The starting design was an antibody Fv modelled against a DUF2218 domain-containing protein from Actinomycetes.

Target sequence: MTVLTSRADVPTEAPARYAKQLLSHLGRRTTWTTDGDTSSAEIAGGTGRVAVGDGVLTLVAEASDAETLGRVQHVLGSHLERFGQRSELTVTWTGDVAPGPTPPARGEHRRPAEHG

Starting design: VH: EVQLQESGPSLVKPSQTLSLTCSVTGDSLTRYLLSWIRKFPGNKLEYMGYIFNPDRANYHPSLKSRISITRDTSKNQYYLQLNSVTTEDTATYYCASAGQKVWGAGTTVTVSS VL: DIVLTQSPATLSVTPGDSVSLSCRASQSVDQDLHWYQQKSHESPRLLIKYVTELMSGIPSRFSGSGSGTDFTLSINSVETEDFGMYFCQQKYSDPLTFGGGTKLEIK

Computed backbone of the complex, before any changes:
């Protein structure tokens, strides 16, 4: 069984607040399990994780295939970027599915198809 | 091991621009957030704003029209500019790492004619 | 803006006394409340994050409690090195704000 994993470290002075917003919004359709500073849930057929650190919010996407991994990344990343729009938060993914090939223009939403 | 040190003028005239530098040693902060905080006479602290990768900044709303926080990753330096200063900008200015875990020593700036 | 009100403004004690410093928020800050110490001629130092989490190297005589709008920093058996200013900070809502501080001084 192969698990693809991707991570995004999002610098912010309000990591706990953005985590709470993300968990609350997505918790309408899934159940979050929290262990310490890390919360996990099924997202778009894969696993999403949200970890609160010092001045950073860490997102982790896990899935058995690249298309599902891309959907997890998109759900987590696009919602966080929307919540952090005034602060211009940007989610950049690393790991098994590399970030997209083209940087976005100022203020534009990231590619809608971040699927592999 | 991360060390921060502020530098810049100790005296600035009203209406001028206050420019400060935060020098970082012991680690690279290119992936981390750096913030500026000031302490007024009378021990009031104000969080001014921060900069993070990829060179985006967030500012206190009352300062947004006249503040700029930037960086030079090749020099491991961060900069604060505050335009159109008044005597009310007299304070000790600090830079601090993410989560305010490490603070610089601070630099006192007086705004006076 | 969320206003943090610290009381008392000054607390005069003898080493060995146990003390509590109050921080009250104008609206709920959940658990996003942090404590700093600033001694004379030093920079602030983070003591406690998220109400109760002691930073590495901070003596166990320091502790934090509270939630929502009411928070307390406790020092059991104050030592001479503890005198100085104590500030609370909220990171729940922008702009991030600090309390006005409590000065802990020798009686």
């Amino acid at each position: 069984m192969t698990v693809l994993t991707s991570r995004a470290d999002v610098p912010t002075e309000a990591p706990a607040r953005y985590a709470k917003q993300l968990l609350s919004h997505l918790g309408r359709r899934t159940t979050w399990t929290t262990d310490g500073d890390t919360s996990s849930a099924e997202i778009a057929g894969g696993t999403g994780r949200v970890a609160v650190g010092d001045g950073v919010l860490t997102l982790v996407a896990e899935a058995s295939d690249a298309e599902t991994l891309g959907r997890v990344q998109h759900v987590l990343g696009s919602h966080l970027e929307r919540f952090g729009q005034r602060s211009e938060l940007t989610v950049t993914w690393t790991g098994d599915v590399a970030p997209g090939p083209t940087p976005p223009a100022r203020g534009e939403h990231r590619r809608p198809a971040e699927h592999g | 091991e991360v060390q921060l040190q502020e530098s810049g003028p100790s005296l600035v005239k009203p209406s001028q621009t206050l420019s400060l530098t935060c020098s970082v040693t012991g680690d690279s902060l290119t992936r981390y957030l750096l913030s500026w905080i000031r302490k007024f006479p009378g021990n009031k602290l104000e969080y001014m704003g921060y900069i993070f990768n990829p060179d985006r900044a967030n500012y206190h709303p009352s300062l947004k029209s006249r503040i700029s926080i930037t960086r030079d990753t090749s020099k491991n330096q961060y900069y604060l500019q505050l335009n159109s200063v008044t005597t009310e900008d007299t304070a000790t200015y600090y830079c601090a790492s993410a989560g305010q875990k490490v603070w610089g020593a601070g630099t006192t700036v007086t705004v006076s004619s | 803006d969320i206003v943090l009100t610290q009381s008392p403004a000054t607390l005069s004690v003898t080493p060995g006394d146990s003390v509590s410093l109050s921080c009250r928020a104008s609206q709920s800050v959940d658990q996003d409340l942090h404590w700093y110490q600033q001694k004379s001629h030093e920079s602030p130092r983070l003591l406690i994050k998220y109400v109760t989490e002691l930073m590495s190297g901070i003596p166990s005589r320091f502790s934090g409690s509270g939630s929502g709008t009411d928070f307390t920093l406790s020092i059991n058996s104050v030592e001479t090195e503890d005198f100085g200013m104590y500030f609370c900070q909220q990171k729940y809502s922008d702009p991030l704000t600090f309390g006005g501080g409590t000065k802990l001084e020798i009686k």

Numbering runs sequentially along each chain, not by an antibody scheme. All structures and binding effects here are a prediction model's estimates, not measurements.

The Fv surrounded target Glu13, which hydrogen-bonded to heavy-chain Tyr47 and Gln100, paired with light-chain Lys91, and lay against heavy-chain Leu33 and Tyr50 and light-chain Leu96. Heavy-chain Lys101 and light-chain Lys49 formed salt bridges with target Asp54. CDR-H2 reached target Pro11 and Ser87 to Thr90, while the light chain met a target helix at Ala16 and Lys20.

The first round tried heavy-chain Ser35→Phe + Arg56→Val. Ser35 had grazed target Glu13, while Arg56 had a salt bridge to target Glu88 and hydrogen bonds to its backbone and Thr90. Our model estimated that the swaps sharply diminished binding, and they were dropped. No reliable pose emerged. Valine cannot make arginine's polar contacts, and phenylalanine may have crowded Glu13.

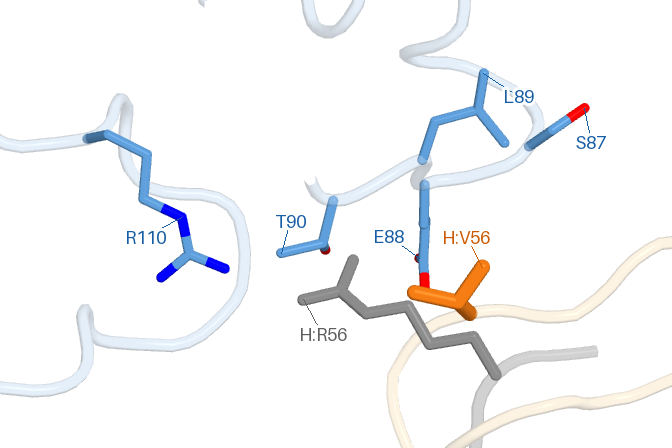
Heavy-chain Arg56→Val, laid onto the earlier pose near target Glu88 and Thr90, with the old side chain gray, the new one orange and target residues blue. The close-ups each come from a single predicted structure, whose polar contacts are dashed; a bond that most other predictions lack is treated as absent in the text.

Round two combined heavy-chain Phe52→Tyr + light-chain Lys91→Arg. Phe52 had rested on target Pro11 and Leu89, and Lys91 had paired with target Glu13. The variant was predicted to bind more strongly and became the running best. Tyr52 kept Pro11, while Arg91 only brushed Glu13 and Ala14. Ring and charge were conserved, but the contacts did not explain the gain.

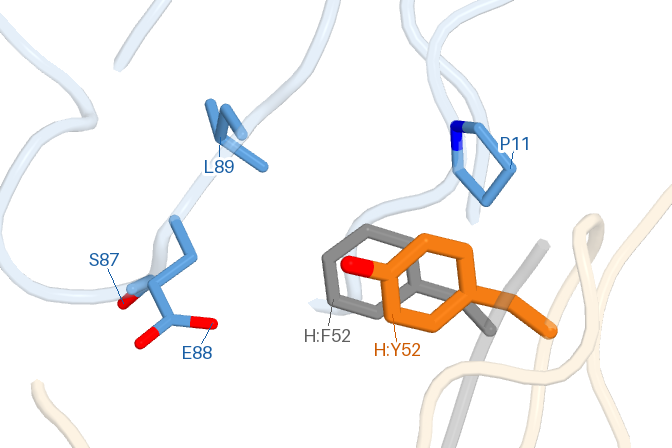
Heavy-chain Phe52→Tyr beside target Pro11 and Leu89.

Round three made heavy-chain Tyr52→Phe + Gln100→Arg + light-chain Asp30→Ser, where the old residues had engaged target Pro11, Glu13 and Lys20, respectively. Set against the running best, this was a far weaker predicted binder and was discarded. Its placement was uncertain. Arginine may have been too long to replace glutamine's hydrogen bond, despite its complementary charge, and serine could not keep the Lys20 salt bridge.

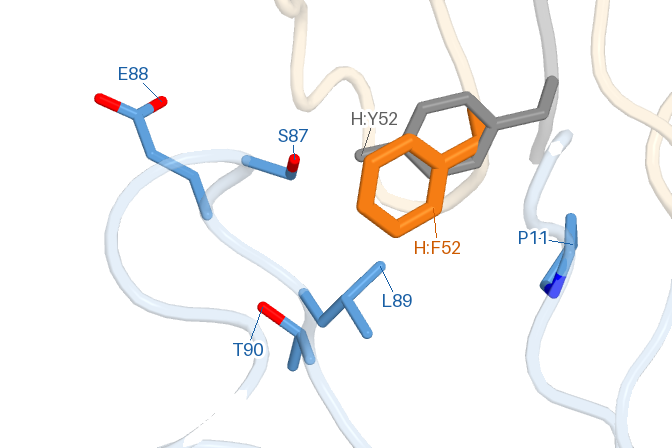
Heavy-chain Tyr52→Phe near target Pro11 and Leu89.

Round four tested light-chain Arg91→Ala + Leu96→Arg in CDR-L3. Arg91 had skimmed target Glu13 and Ala14, and Leu96 had leaned on Glu13. The computed effect on binding was severely detrimental, so neither swap stayed. The model found no dependable pose. Moving the positive charge to position 96 perhaps put a long polar side chain where compact packing was needed.

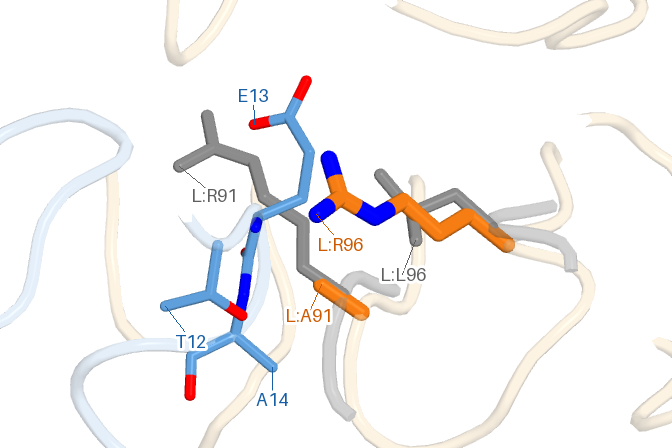
Light-chain Arg91→Ala + Leu96→Arg, overlaid on the earlier pose near target Glu13 and Ala14.

Round five took heavy-chain Tyr32→Met + Ser35→Tyr, at residues in light contact with target Val56 and Glu13, respectively. The model estimated a steep fall in binding, and the running best stood. The complex could not be placed with confidence. As in round one, a ring at position 35 may have crowded Glu13, though the lost ring at 32 could also have mattered.

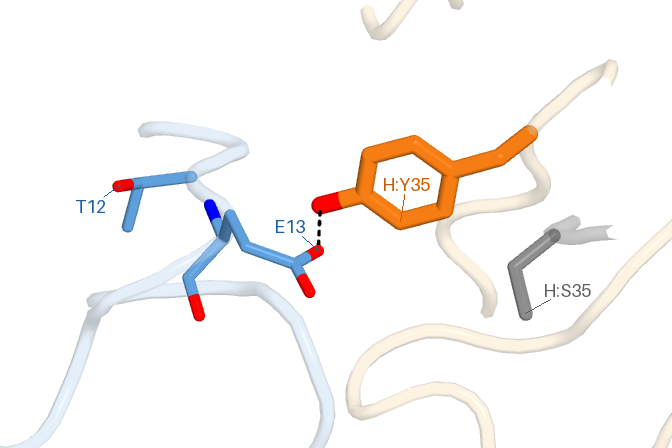
Heavy-chain Ser35→Tyr near target Thr12 and Glu13.

Round six paired heavy-chain Gln100→Tyr + light-chain Arg91→Val. Gln100 had hydrogen-bonded to target Glu13, which Arg91 just reached. The variant was predicted to bind far less strongly than the running best and was set aside. With no trustworthy pose, one inference was that Glu13 had lost both a fitted hydrogen-bond donor and a nearby countercharge.

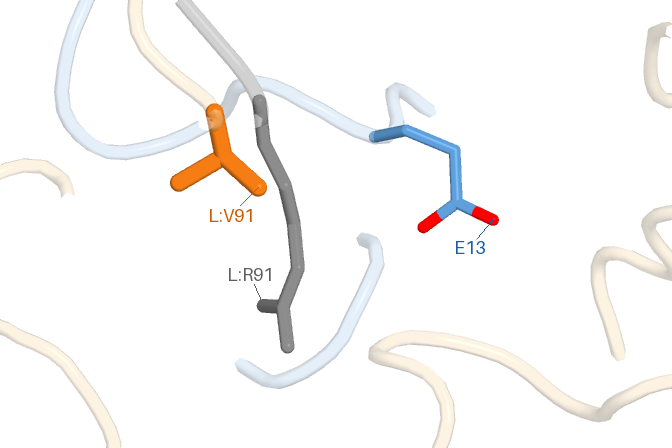
Light-chain Arg91→Val beside target Glu13.

Round seven introduced heavy-chain Asn53→Arg + light-chain Lys49→His. Asn53 had grazed target Pro11, and the framework Lys49 had paired with target Asp54. Against the running best, this was a weaker predicted binder and was not kept. Arg53 hydrogen-bonded to target Thr90, but the shorter, mostly neutral His49 made no lasting contact. The lost salt bridge probably outweighed the new bond.

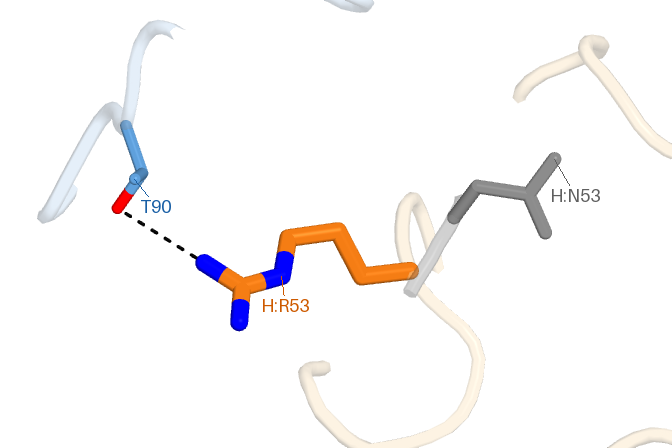
Heavy-chain Asn53→Arg with target Thr90.

Round eight tried heavy-chain Tyr32→Val + light-chain Tyr50→Phe. The former tyrosine had brushed target Val56, and the latter had lain against target Ala16. The modelled effect on binding was strongly detrimental, and both swaps were dropped. No clear pose resulted. Either the heavy-chain ring or the light-chain hydroxyl may have mattered more than those contacts suggested.

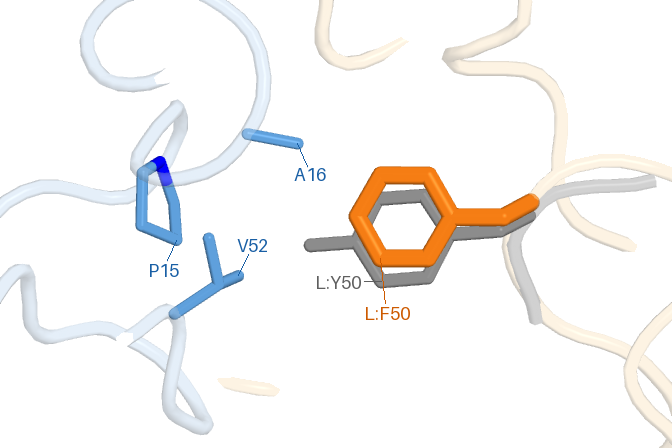
Light-chain Tyr50→Phe, laid onto the earlier pose near target Pro15, Ala16 and Val52.

Round nine combined heavy-chain Tyr32→Phe + light-chain Asp30→Asn + Ser93→Tyr. Tyr32 and Ser93 had skimmed target Val56 and Arg17, respectively, while Asp30 had a salt bridge to target Lys20. Our model estimated essentially unchanged binding, so the running best remained. Phe32 lost steady contact, Asn30 only grazed Lys20, and Tyr93 only grazed Arg17. The salt bridge seemed dispensable here, and retaining a ring at heavy-chain 32 may have sufficed.

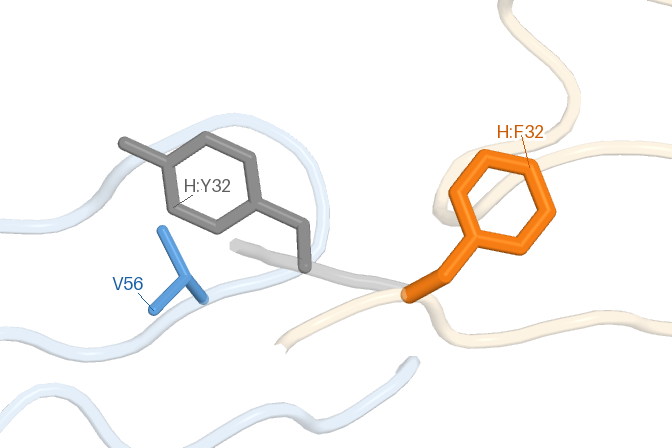
Heavy-chain Tyr32→Phe near target Val56.

Round ten made heavy-chain Ser35→Lys + Gln100→Tyr, replacing a faint contact and a hydrogen bond with target Glu13. The variant was expected to bind much less strongly than the running best and was discarded. Its pose was unresolved. Even with lysine's favorable charge, larger side chains probably left the glutamate too little room.

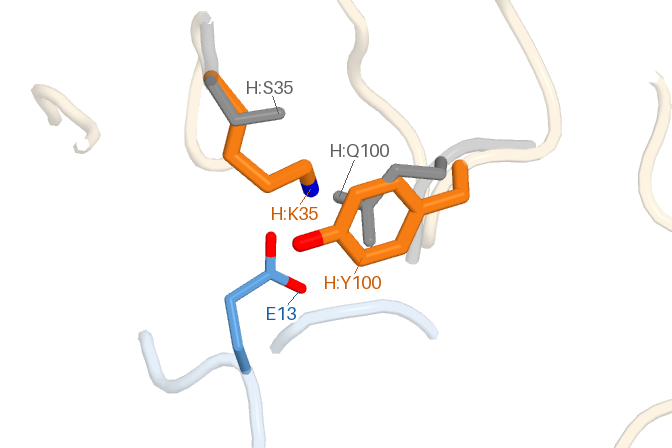
Heavy-chain Ser35→Lys + Gln100→Tyr, overlaid on the earlier pose around target Glu13.

Round eleven tested light-chain Asp32→Phe + Tyr92→Asp. Asp32 had just reached target Ala16 and Arg17, and Tyr92 had a backbone hydrogen bond to Arg17. This was a stronger predicted binder and became the running best. Phe32 settled against Ala16, Arg17 and Lys20, while Asp92 kept the backbone bond and packed against Arg17. Light-chain Arg91 also gained a salt bridge and a hydrogen bond to target Glu13. A ring over the helix and an acid near its arginine plausibly both helped.

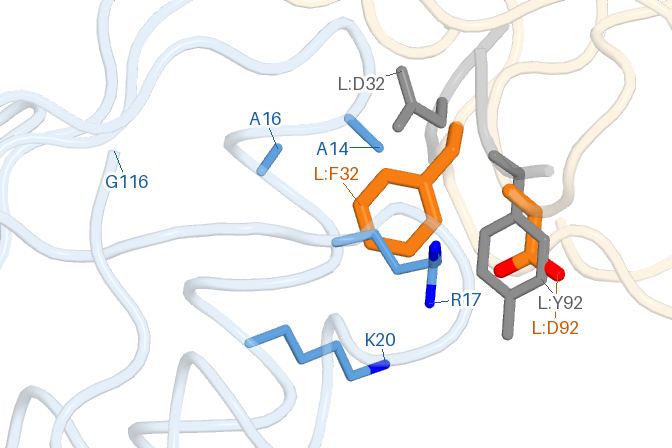
Light-chain Asp32→Phe + Tyr92→Asp with target Ala16, Arg17 and Lys20.

Round twelve introduced heavy-chain Asn58→Arg + Ala98→Pro + light-chain Leu96→Val. Asn58 had brushed target Ser87, Ala98 had skimmed target Glu13, Asp54 and Gly55, and Leu96 had rested on Glu13. The computed effect on binding was favorable, and all three were carried forward. Arg58 hydrogen-bonded to the target's Arg86 backbone, lay against Ser87 and paired with Glu88. Pro98 met Asp54, and Val96 stayed on Glu13. The pose shifted, costing some contacts, including heavy-chain Tyr50 with Glu13 and light-chain Phe32 with Lys20. Arginine's reach may have helped, though no swap was isolated.

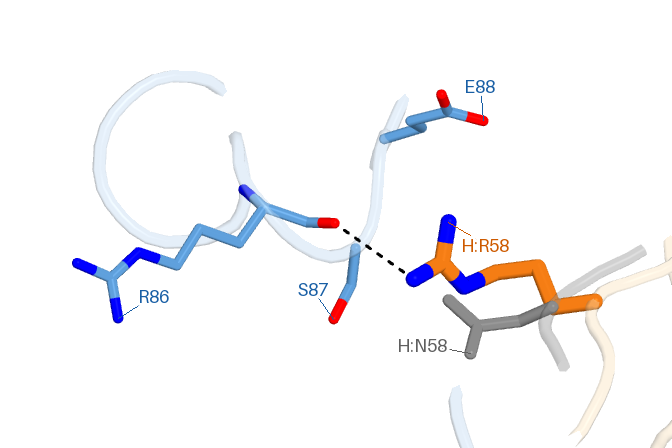
Heavy-chain Asn58→Arg with target Arg86, Ser87 and Glu88.

Round thirteen tried heavy-chain Tyr52→Met + Gln100→Ile + light-chain Asp92→Ser. Tyr52 had covered target Pro11, Gln100 had hydrogen-bonded to Glu13, and Asp92 by now had a salt bridge to Arg17. The model estimated greatly diminished binding, and the swaps were dropped. Met52 kept Pro11, Ile100 merely packed against Glu13, and Ser92 retained only the backbone bond. Heavy-chain Arg58 also lost its salt bridge. The missing polar contacts likely outweighed a new hydrogen bond from heavy-chain Ser35 to Glu13.

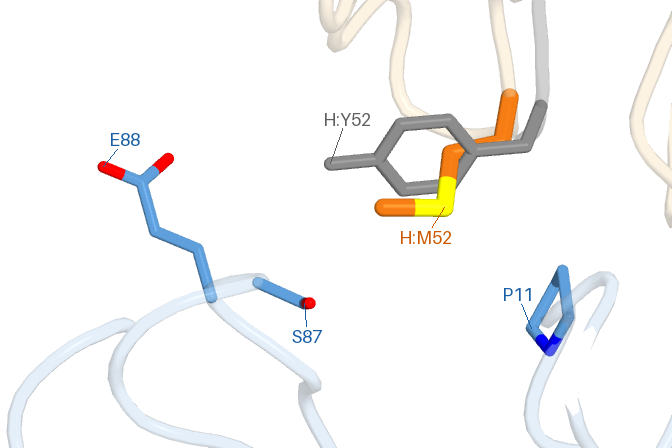
Heavy-chain Tyr52→Met near target Pro11, Ser87 and Glu88.

Round fourteen paired heavy-chain Leu34→Trp + light-chain Thr52→Ser, at positions without steady target contact. The variant was predicted to bind more strongly and became the running best. Neither new residue held the target either, so contacts offered no explanation. An indirect effect on loop shape was possible.

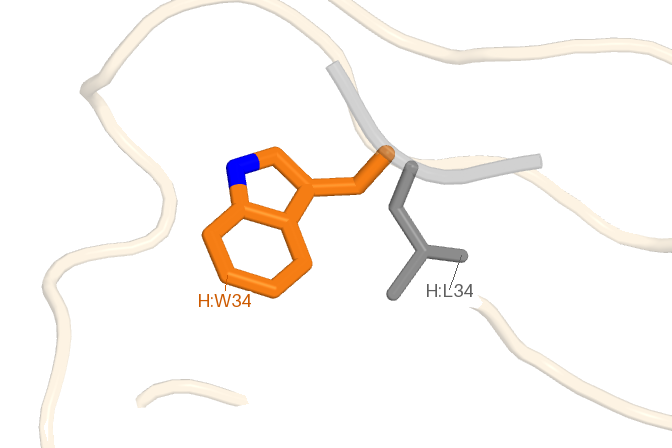
Heavy-chain Leu34→Trp, with no target residue close enough to draw.

Round fifteen made light-chain Tyr50→Arg + Arg91→Phe. Tyr50 had lain against target Ala16, and Arg91 had grazed target Glu13 and Ala14. Set against the running best, this was a much weaker predicted binder and was not kept. Arg50 traded Ala16 for a salt bridge to target Asp37, while Phe91 only skimmed Glu13, Ala14 and Arg17. Light-chain Asp30 stopped packing against Lys20. The new charge pair apparently could not offset losing the tyrosine and the positive charge near Glu13.

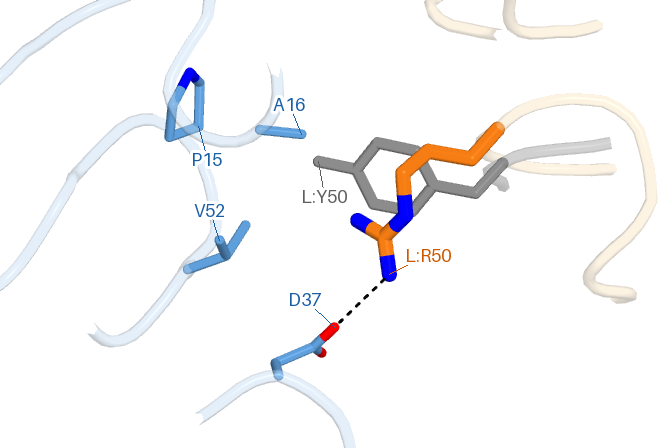
Light-chain Tyr50→Arg with target Ala16 and Asp37.

Round sixteen combined heavy-chain Tyr52→Phe + light-chain Phe32→Leu + Asp92→Glu. Tyr52 had rested on target Pro11, Phe32 had covered Ala16 and Arg17, and Asp92 had paired with Arg17. The modelled effect on binding was detrimental, so the running best stood. Phe52 kept Pro11, but Leu32 lost Ala16, and Glu92 lost the salt bridge while retaining its backbone bond and packing. Although light-chain Arg91 re-engaged Glu13, the smaller hydrophobe and longer acid probably fitted the helix less well.

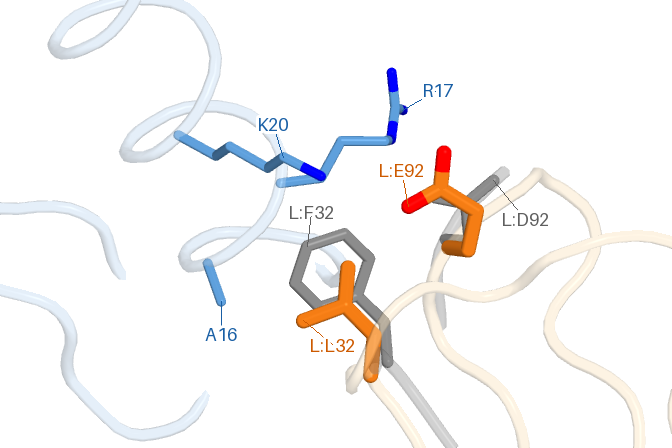
Light-chain Phe32→Leu + Asp92→Glu with target Ala16, Arg17 and Lys20.

The overall best came from round fourteen, with a confidently modelled interface and far stronger predicted binding than the start. It carried heavy-chain Leu34→Trp + Phe52→Tyr + Asn58→Arg + Ala98→Pro and light-chain Asp32→Phe + Thr52→Ser + Lys91→Arg + Tyr92→Asp + Leu96→Val.

Final design: VH: EVQLQESGPSLVKPSQTLSLTCSVTGDSLTRYLWSWIRKFPGNKLEYMGYIYNPDRARYHPSLKSRISITRDTSKNQYYLQLNSVTTEDTATYYCASPGQKVWGAGTTVTVSS VL: DIVLTQSPATLSVTPGDSVSLSCRASQSVDQFLHWYQQKSHESPRLLIKYVSELMSGIPSRFSGSGSGTDFTLSINSVETEDFGMYFCQQRDSDPVTFGGGTKLEIK

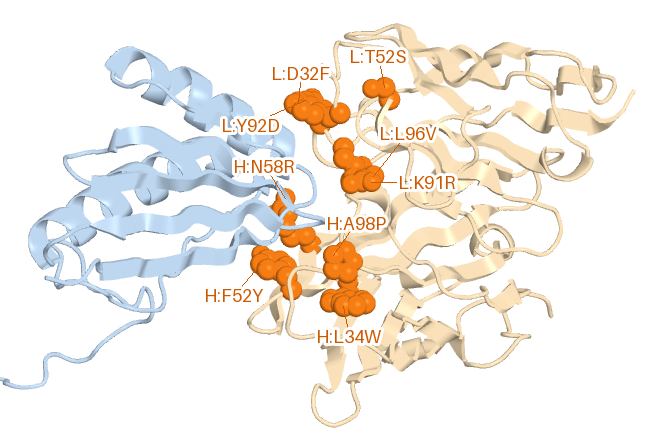
The whole final complex, with the target pale blue, the binder pale orange and side chains differing from the start as orange spheres.

The predictions favored a close-fitting pocket for target Glu13: hydrogen bonds from heavy-chain Tyr47 and Gln100, aliphatic packing from heavy-chain Leu33 and light-chain Val96, and light-chain Arg91 nearby. Around it, they favored positive side chains for the target's acids, with heavy-chain Lys101 and light-chain Lys49 at Asp54 and heavy-chain Arg58 at Glu88. The target helix suited rings at light-chain 32 and 50 and a short acid at light-chain 92 for Arg17, while the Lys20 salt bridge appeared optional. Heavy-chain tyrosines at 32 and 52 covered the target's Asp9, Val56 and Pro11.

The predictions disfavored variants that enlarged heavy-chain Ser35, replaced heavy-chain Gln100 or light-chain Tyr50, removed the ring at heavy-chain 32, or neutralized light-chain 49 or 91. Simply adding positive charge near Glu13 did not appear to be enough. Because every round combined swaps, these preferences remained inferences.